Target, the ArpU family transcriptional regulator from Lactobacillaceae: MRDENDFILRQIRAFAEGLGYILSHGKGGQSEAEIVFPEKQEQKLPYQNELQGLIDKKRYADAAKRLLSLQYAMTEAQFMKLGIWSYSELNEYSDDQLVEGNFSKQSIITGLNQLKALREK

Starting minibinder: SREELLKEAKEYVDEIIKFVPEEYKPFHRNARKQLNYFSEEVLERIIPILEKIKIKAELNYLIRQLLKEEEEKEAKKTGTKPKNN

Co-folded model of the target and the binder:
């Protein structure tokens, strides 16, 4: 019936865990691939609490939209740090969780590439 | 066909290899070889999983690259390990 599939899925899961990835398999797994953020200085990130609030309410697309609207509300360095933090927070959620907020992992890739392009001079 | 699915699965693994740290690449190369022994039915079920792994690997790679670049800029600005203060 499905016993062979269970063994193969366990092999793929073990493979992913060896690389620090967790497959979402109906239980909402957590990632082991921790991203080390730079230590926050005495400078606070502007609007971080507002963005966290939107994320906590599962309004992921709204949080990303709000982030982009803040591009000129702070220094470029502050915006880059806020953007990296925002997408790293969103990356901690599963595909199914992100869909509930009209978002996706692909949306995060797009956003990170936009941040990378801003840094390019 | 099984041959087509095997090719697709290997392409996903090859993409994942690009995004993982060097120390993990040998594990992926070994997993790539293991695909040769999977049935068509198993390959059909693995491919969606490999796609999700590729996306996650790409995400983590982009974040690591951005953080590394930020760390390098900060180190250049400060140059700060006070040797004896």
């Amino acid at each position: 019936m499905r016993d062979e599939n269970d063994f193969i899925l366990r092999q793929i899961r073990a493979f992913a865990e060896g690389l620090g990835y967790i497959l979402s398999h109906g239980k909402g797994g957590q990632s082991e691939a921790e991203i080390v953020f730079p230590e926050k200085q005495e400078q606070k990130l502007p609007y971080q609490n507002e963005l966290q609030g939107l994320i906590d309410k599962k309004r992921y697309a709204d949080a990303a939209k709000r982030l982009l609207s803040l591009q000129y509300a702070m220094t470029e360095a502050q915006f880059m740090k806020l953007g990296i933090w925002s997408y790293s927070e969103l990356n901690e959620y599963s595909d199914d969780q992100l869909v509930e907020g009209n978002f996706s992992k692909q949306s995060i890739i797009t956003g990170l590439n936009q941040l990378k392009a801003l840094r390019e001079k | 066909s099984r041959e087509e699915l095997l090719k697709e699965a290997k392409e996903y693994v090859d993409e994942i290899i690009k995004f993982v740290p060097e120390e993990y690449k040998p594990f992926h190369r070994n997993a790539r070889k293991q695909l040769n022994y999977f049935s068509e039915e198993v390959l059909e079920r693995i491919i969606p999983i490999l796609e999700k792994i590729k996306i996650k690997a790409e995400l983590n790679y982009l974040i690591r690259q951005l953080l590394k670049e930020e760390e390098e800029k900060e180190a250049k600005k400060t140059g700060t390990k006070p040797k004896n203060n």

All structures and effects on binding described here were predicted by computer, not measured in a laboratory.

## Step 1: V20I

The first mutation added a carbon to Val20, a binder loop residue with no consistent target contact. The V20I variant was predicted to engage the target about as strongly as the starting binder, which remained the working design. Isoleucine did reach the target's Leu23, but this small hydrophobic contact apparently added too little to matter.

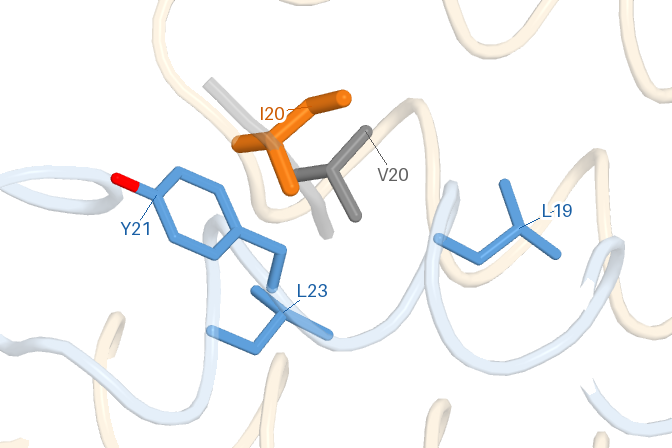
V20I, with the old side chain in gray, the new one in orange, and target residues Leu19, Tyr21 and Leu23 in blue. These views use one predicted model apiece and draw its polar contacts as dashes; the discussion ignores those that don't recur across predictions.

## Step 2: F27M

Phe27, in the binder's second helix, had no settled contact with the target at this stage. With F27M, which exchanged its ring for a flexible chain, predicted affinity held roughly steady, and the mutation was not kept. Met27 lay against target Gly18, and binder Leu50 met target Phe15. Elsewhere, contacts with target Ala16, Ile35 and Phe37 disappeared, so gains and losses may have cancelled.

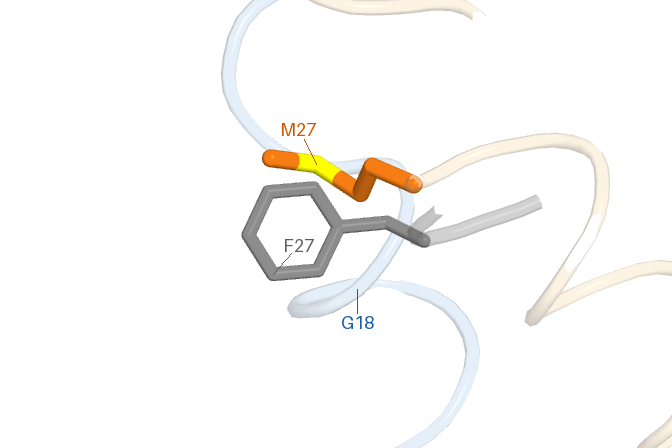
F27M, shown with Gly18 of the target.

## Step 3: I55V

Ile55, in the binder's third helix, rested against target Lys105 and was shortened to valine. The modelled complex bearing I55V was about as tight as before, so isoleucine stayed. Val55 touched both Lys105 and Ile109 of the target, and binder Leu50 again met target Phe15. Both side chains are hydrophobic and branch next to the backbone, which probably made them interchangeable here.

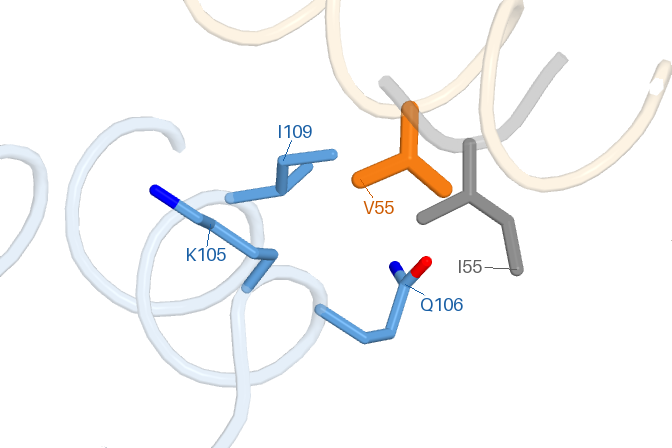
I55V, with target residues Lys105, Gln106 and Ile109.

## Step 4: K73D

Lys73, late in the binder's third helix, held its positive charge near the likewise positive Arg119 of the target. The K73D variant, with that charge reversed, was predicted to bind about as strongly as the working design and was set aside. Removing a repulsion might have been expected to help, but the placement of Asp73 against the target was too uncertain to explain the result.

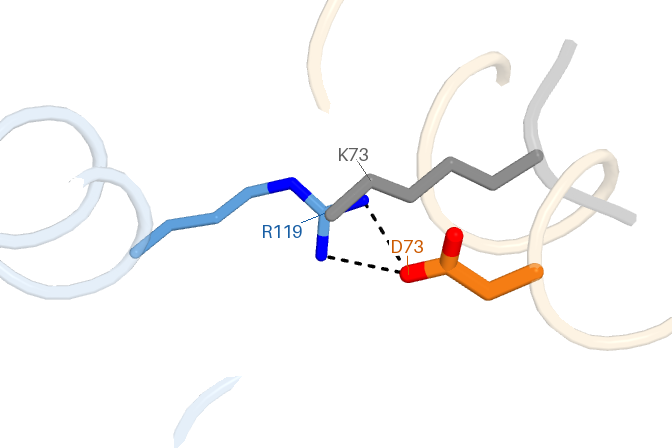
K73D, shown with Arg119 of the target.

## Step 5: F38M

Phe38, in a binder loop, only grazed target Gln11. Modifying the binder through F38M left its computed affinity about level, and phenylalanine was retained. Methionine found no lasting partner, while binder Leu67 lost touch with target Phe37. The aromatic ring seemed to contribute little in this design.

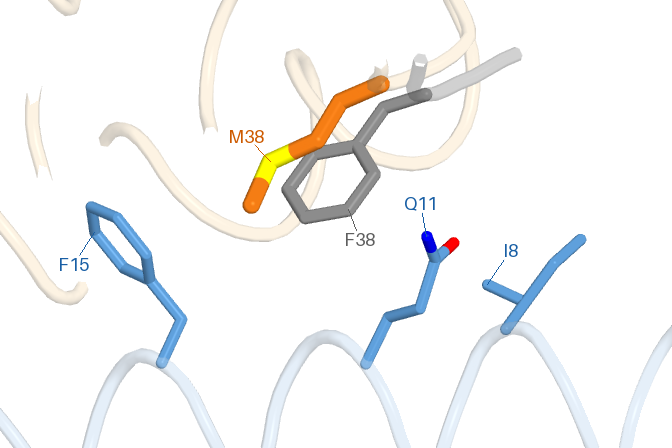
F38M, with target residues Ile8, Gln11 and Phe15.

## Step 6: K56Q

Lys56, in the binder's third helix, had no stable target contact and was replaced by the shorter, neutral glutamine. The complex bearing K56Q was predicted to be far tighter, and this variant became the working design.

Gln56 formed hydrogen bonds with target Asn91 and Lys105. Nearby, binder Leu59 gained a contact with target Leu112, while binder Ile63 lost one with target Ile35. A glutamine amide can both donate and accept hydrogen bonds, whereas the charged tip of lysine only donates and would tend to be repelled by another lysine. That better polar match probably accounted for much of the gain.

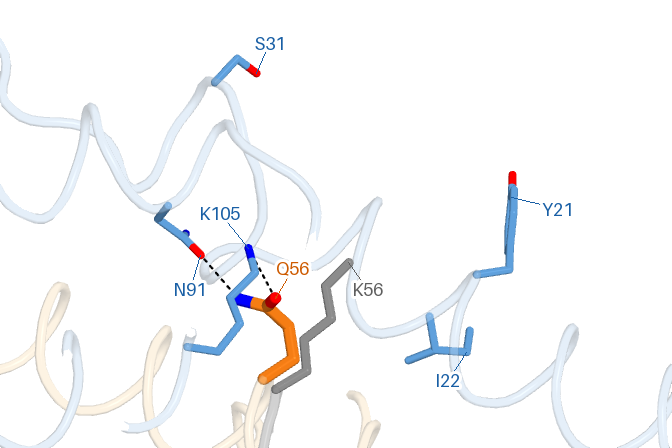
K56Q, with target residues including Ile22, Asn91 and Lys105.

## Step 7: Q56M

The binder's Gln56, hydrogen bonded to target Asn91 and Lys105, was next changed to methionine, similar in size but nonpolar. The Q56M variant was predicted to engage the target far less strongly than the working design, so glutamine stayed.

Met56 lay against target Leu23 and made neither hydrogen bond. The binder's His28, Leu59 and Leu67 also lost contact with target Ile22, Leu112 and Ile35, respectively. Because methionine is uncharged too, the comparison suggested that glutamine's advantage came from its amide, beyond simply removing lysine's charge.

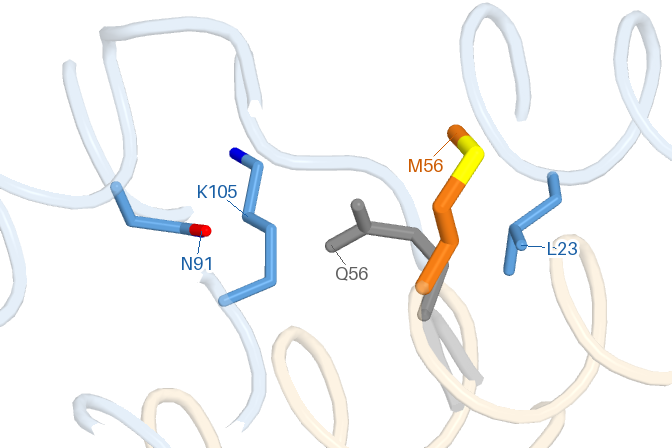
Q56M, with target residues Leu23, Asn91 and Lys105.

## Step 8: V42I

Val42, early in the binder's third helix, sat against target Ile8 and Ile12. When it was enlarged through V42I, predicted affinity barely moved, and the working design stood. Ile42 touched the same residues, while binder Leu67 parted from target Ile35. Valine apparently already covered this hydrophobic patch adequately.

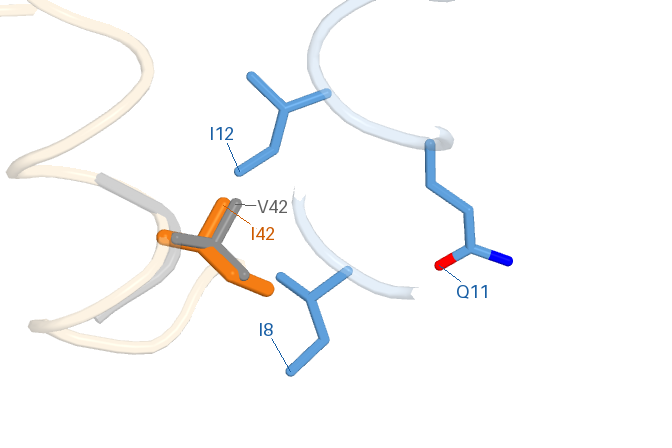
V42I, with target residues Ile8, Gln11 and Ile12.

## Step 9: L67E

Leu67, in the binder's third helix, touched target Ile35 and Ile84 and was changed to negatively charged glutamate. The complex bearing L67E was computed to be about as tight as that of the working design, and leucine was kept. Glu67 had no regular partner, and the binder sat differently on the target. The contacts did not explain why giving up hydrophobic packing cost so little.

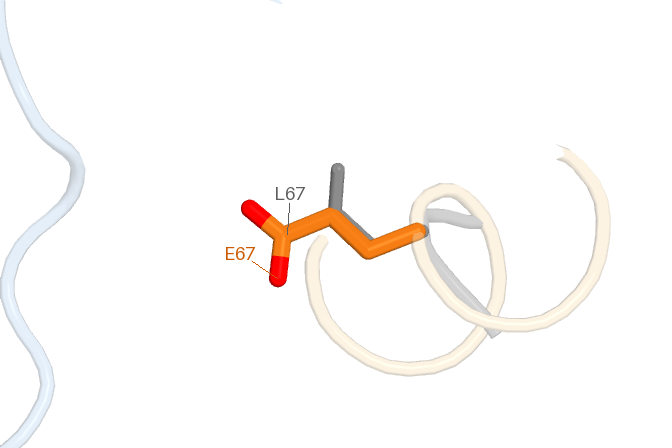
L67E, with the old binder laid onto the new pose and no target residue near enough to draw.

## Step 10: L59I

Leu59, in the binder's third helix, lay among target Asn91, Lys105, Ile108, Ile109 and Leu112. The L59I variant was predicted to engage the target more strongly than the working design and took its place, now carrying K56Q+L59I.

Ile59 kept all those neighbours except Leu112, and binder Leu67 lost its contact with target Ile35. Added contacts therefore could not explain the gain. Isoleucine has the same volume as leucine but branches closer to the backbone, and that shape may have fitted better beside the binder's Gln56, a helical turn away.

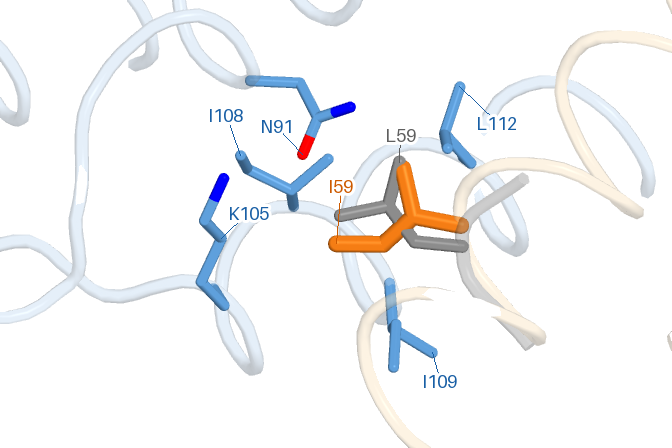
L59I, with target residues Asn91, Lys105, Ile108, Ile109 and Leu112.

## Step 11: E70M

Glu70, in the binder's third helix, touched target Met80 and formed a salt bridge, a pairing of opposite charges, with target Arg119. With E70M, the binder's modelled affinity held about steady, so glutamate remained. Met70 leaned instead on target Lys81 and Ile84, and binder Leu67 lost contact with target Phe37. The new packing may have offset the missing salt bridge, or the bridge may have been worth little.

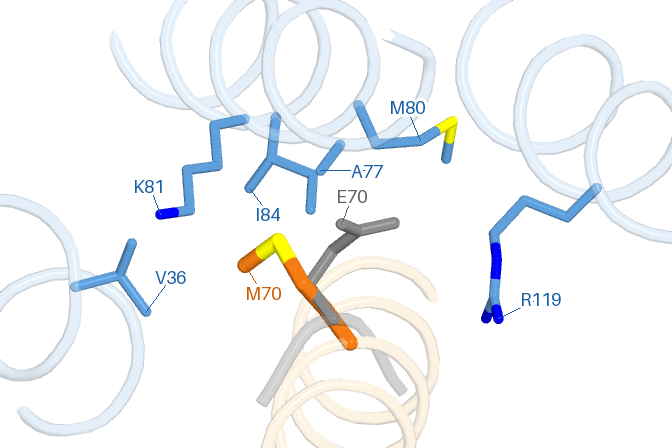
E70M, with target residues including Met80, Lys81, Ile84 and Arg119.

## Step 12: Q34Y

Gln34, in the binder's second helix, just brushed target Phe15 and was replaced by tyrosine. The complex bearing Q34Y was predicted to be no appreciably tighter or looser, and the mutation was dropped. Although aromatic rings can pack well together, Tyr34 never settled against the target, which likely explained the lack of benefit. The binder's His28 and Leu67 also lost contact with target Ile22 and Phe37, respectively.

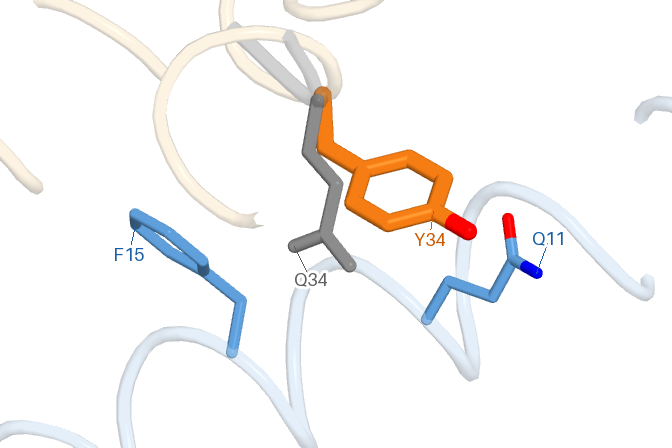
Q34Y, with target residues Gln11 and Phe15.

## Step 13: L50H

Leu50, in the binder's third helix, rested on target Phe15. The L50H variant was computed to bind about as strongly as the working design and was not adopted. Histidine's flat ring still met Phe15, perhaps letting it stand in for leucine despite being more polar. Meanwhile, binder Tyr24 traded target Ile22 for Tyr21, and binder Phe27 came away from target Leu19 and Ile22.

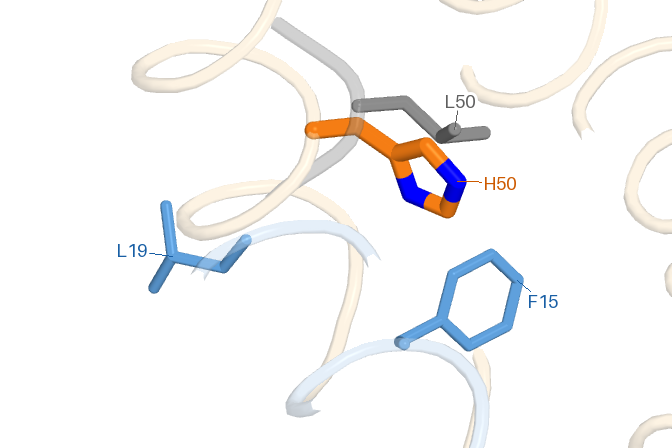
L50H, with target residues Phe15 and Leu19.

## Step 14: L67T

The binder's Leu67, now against target Val36, Phe37 and Ile84, was changed to the smaller, more polar threonine. L67T left predicted affinity essentially unchanged, and leucine again stayed. Thr67 touched target Ile35. Elsewhere, binder Arg45 gained a hydrogen bond to target Asn5, and binder Glu69 lost its salt bridge with target Lys116. Together with L67E, this suggested that position 67 did not require a large hydrophobic side chain.

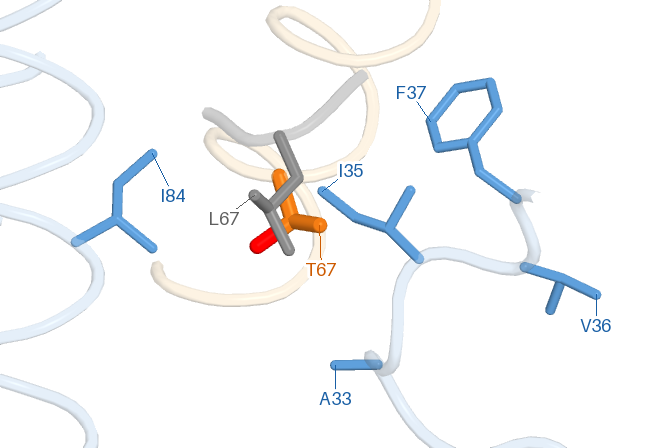
L67T, with target residues including Ile35, Val36, Phe37 and Ile84.

## Step 15: R45M

Arg45, in the binder's third helix, lay against target Ile12 and was exchanged for methionine. The modelled complex bearing R45M was about as tight as before, so arginine was retained. Met45 touched target Ile8 as well as Ile12. Arginine has a hydrocarbon stem below its charged tip, which may already have supplied much of the packing that methionine offered.

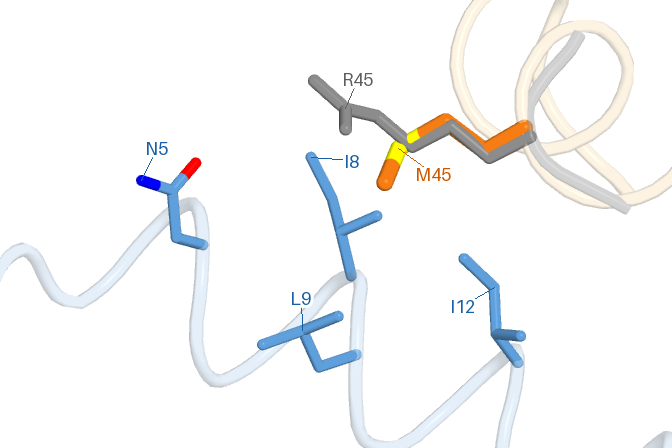
R45M, with target residues Asn5, Ile8, Leu9 and Ile12.

## Step 16: I59W

The binder's Ile59, surrounded by target Asn91, Lys105, Ile108 and Ile109, was replaced by tryptophan. The I59W variant was predicted to engage the target far less strongly than the working design, and isoleucine stayed.

Trp59 touched target Tyr87, Ser88, Asn91, Ile108 and Leu112, and other binder residues gained contacts with target Asn5, Asn113 and Lys116. However, binder Gln56 lost its hydrogen bonds to target Asn91 and Lys105, and binder Ile63 left target Ser88. The bulky ring probably shifted the helix enough to break those bonds, a loss that the new contacts apparently could not repay.

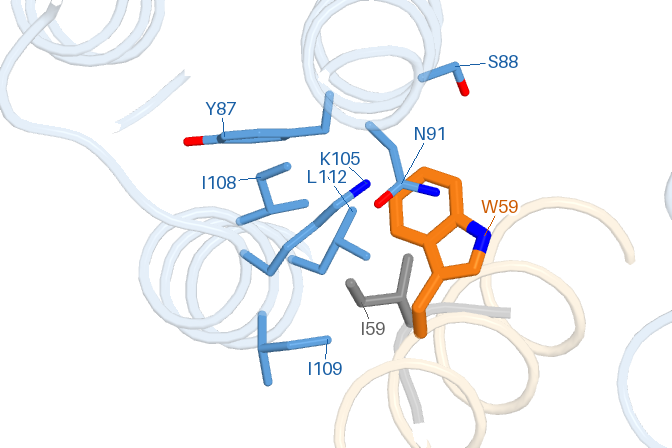
I59W, with target residues including Tyr87, Ser88, Asn91, Lys105, Ile108 and Leu112.

## Step 17: K83D

Lys83, in the loop at the binder's C-terminal end, had no persistent target contact. Reversing its charge through K83D left computed affinity about the same, and the mutation was not carried forward. Asp83 found no partner either, presumably lying too far from the interface. Elsewhere, binder Lys73 came to rest against target Arg119, and binder Leu67 lost contact with target Phe37.

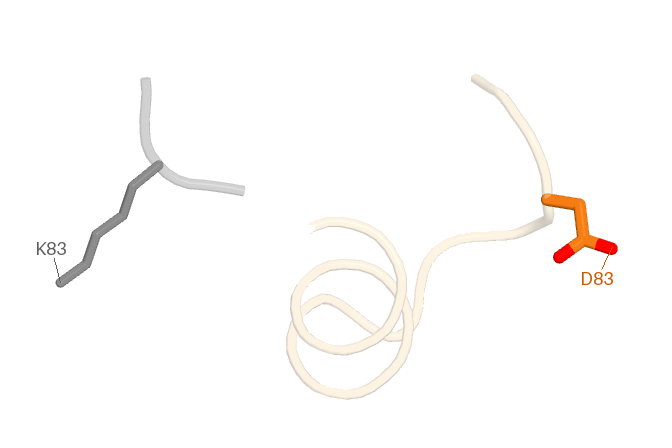
K83D, with the old binder overlaid on the new pose and no target residue close enough to show.

## The final design and what the target wants

The best design carried K56Q+L59I and was predicted to bind far more strongly than the starting binder, with a confidently modelled interface.

Final sequence: SREELLKEAKEYVDEIIKFVPEEYKPFHRNARKQLNYFSEEVLERIIPILEKIKIQAEINYLIRQLLKEEEEKEAKKTGTKPKNN

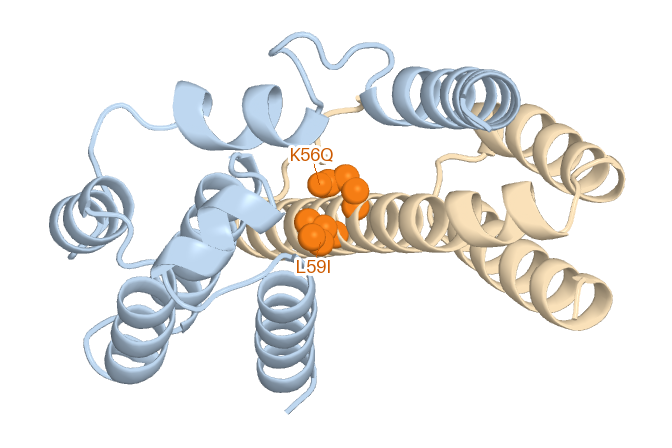
The whole final complex, with the target in pale blue, the binder in pale orange, and the side chains changed by K56Q+L59I as orange spheres.

The predictions were most sensitive to binder positions 56 and 59. At 56 they favored glutamine, a neutral side chain able to hydrogen bond with target Asn91 and Lys105. At 59 they favored a compact, branched hydrophobic residue against target Ile108 and Ile109, with isoleucine ahead of leucine.

Around these positions lay broad hydrophobic packing. The binder's Leu62, Ile63 and Leu66 gathered on target Leu112, its Val42 and Ile46 covered target Ile8 and Ile12, and its second helix and Ile53 lined target Phe15, Leu19, Ile22 and Leu23. Many of these binder residues were never varied, so their importance rested on the modelled structure alone. Acidic binder residues at 69, 70 and 74 paired with basic target residues, although Glu70 proved replaceable.

The predictions argued against methionine at 56 and tryptophan at 59, both of which removed the hydrogen bonds to target Asn91 and Lys105, and they were largely indifferent to the mutations tried elsewhere. They favored a binder that preserves those bonds and fits the neighbouring hydrophobic surface without overfilling it.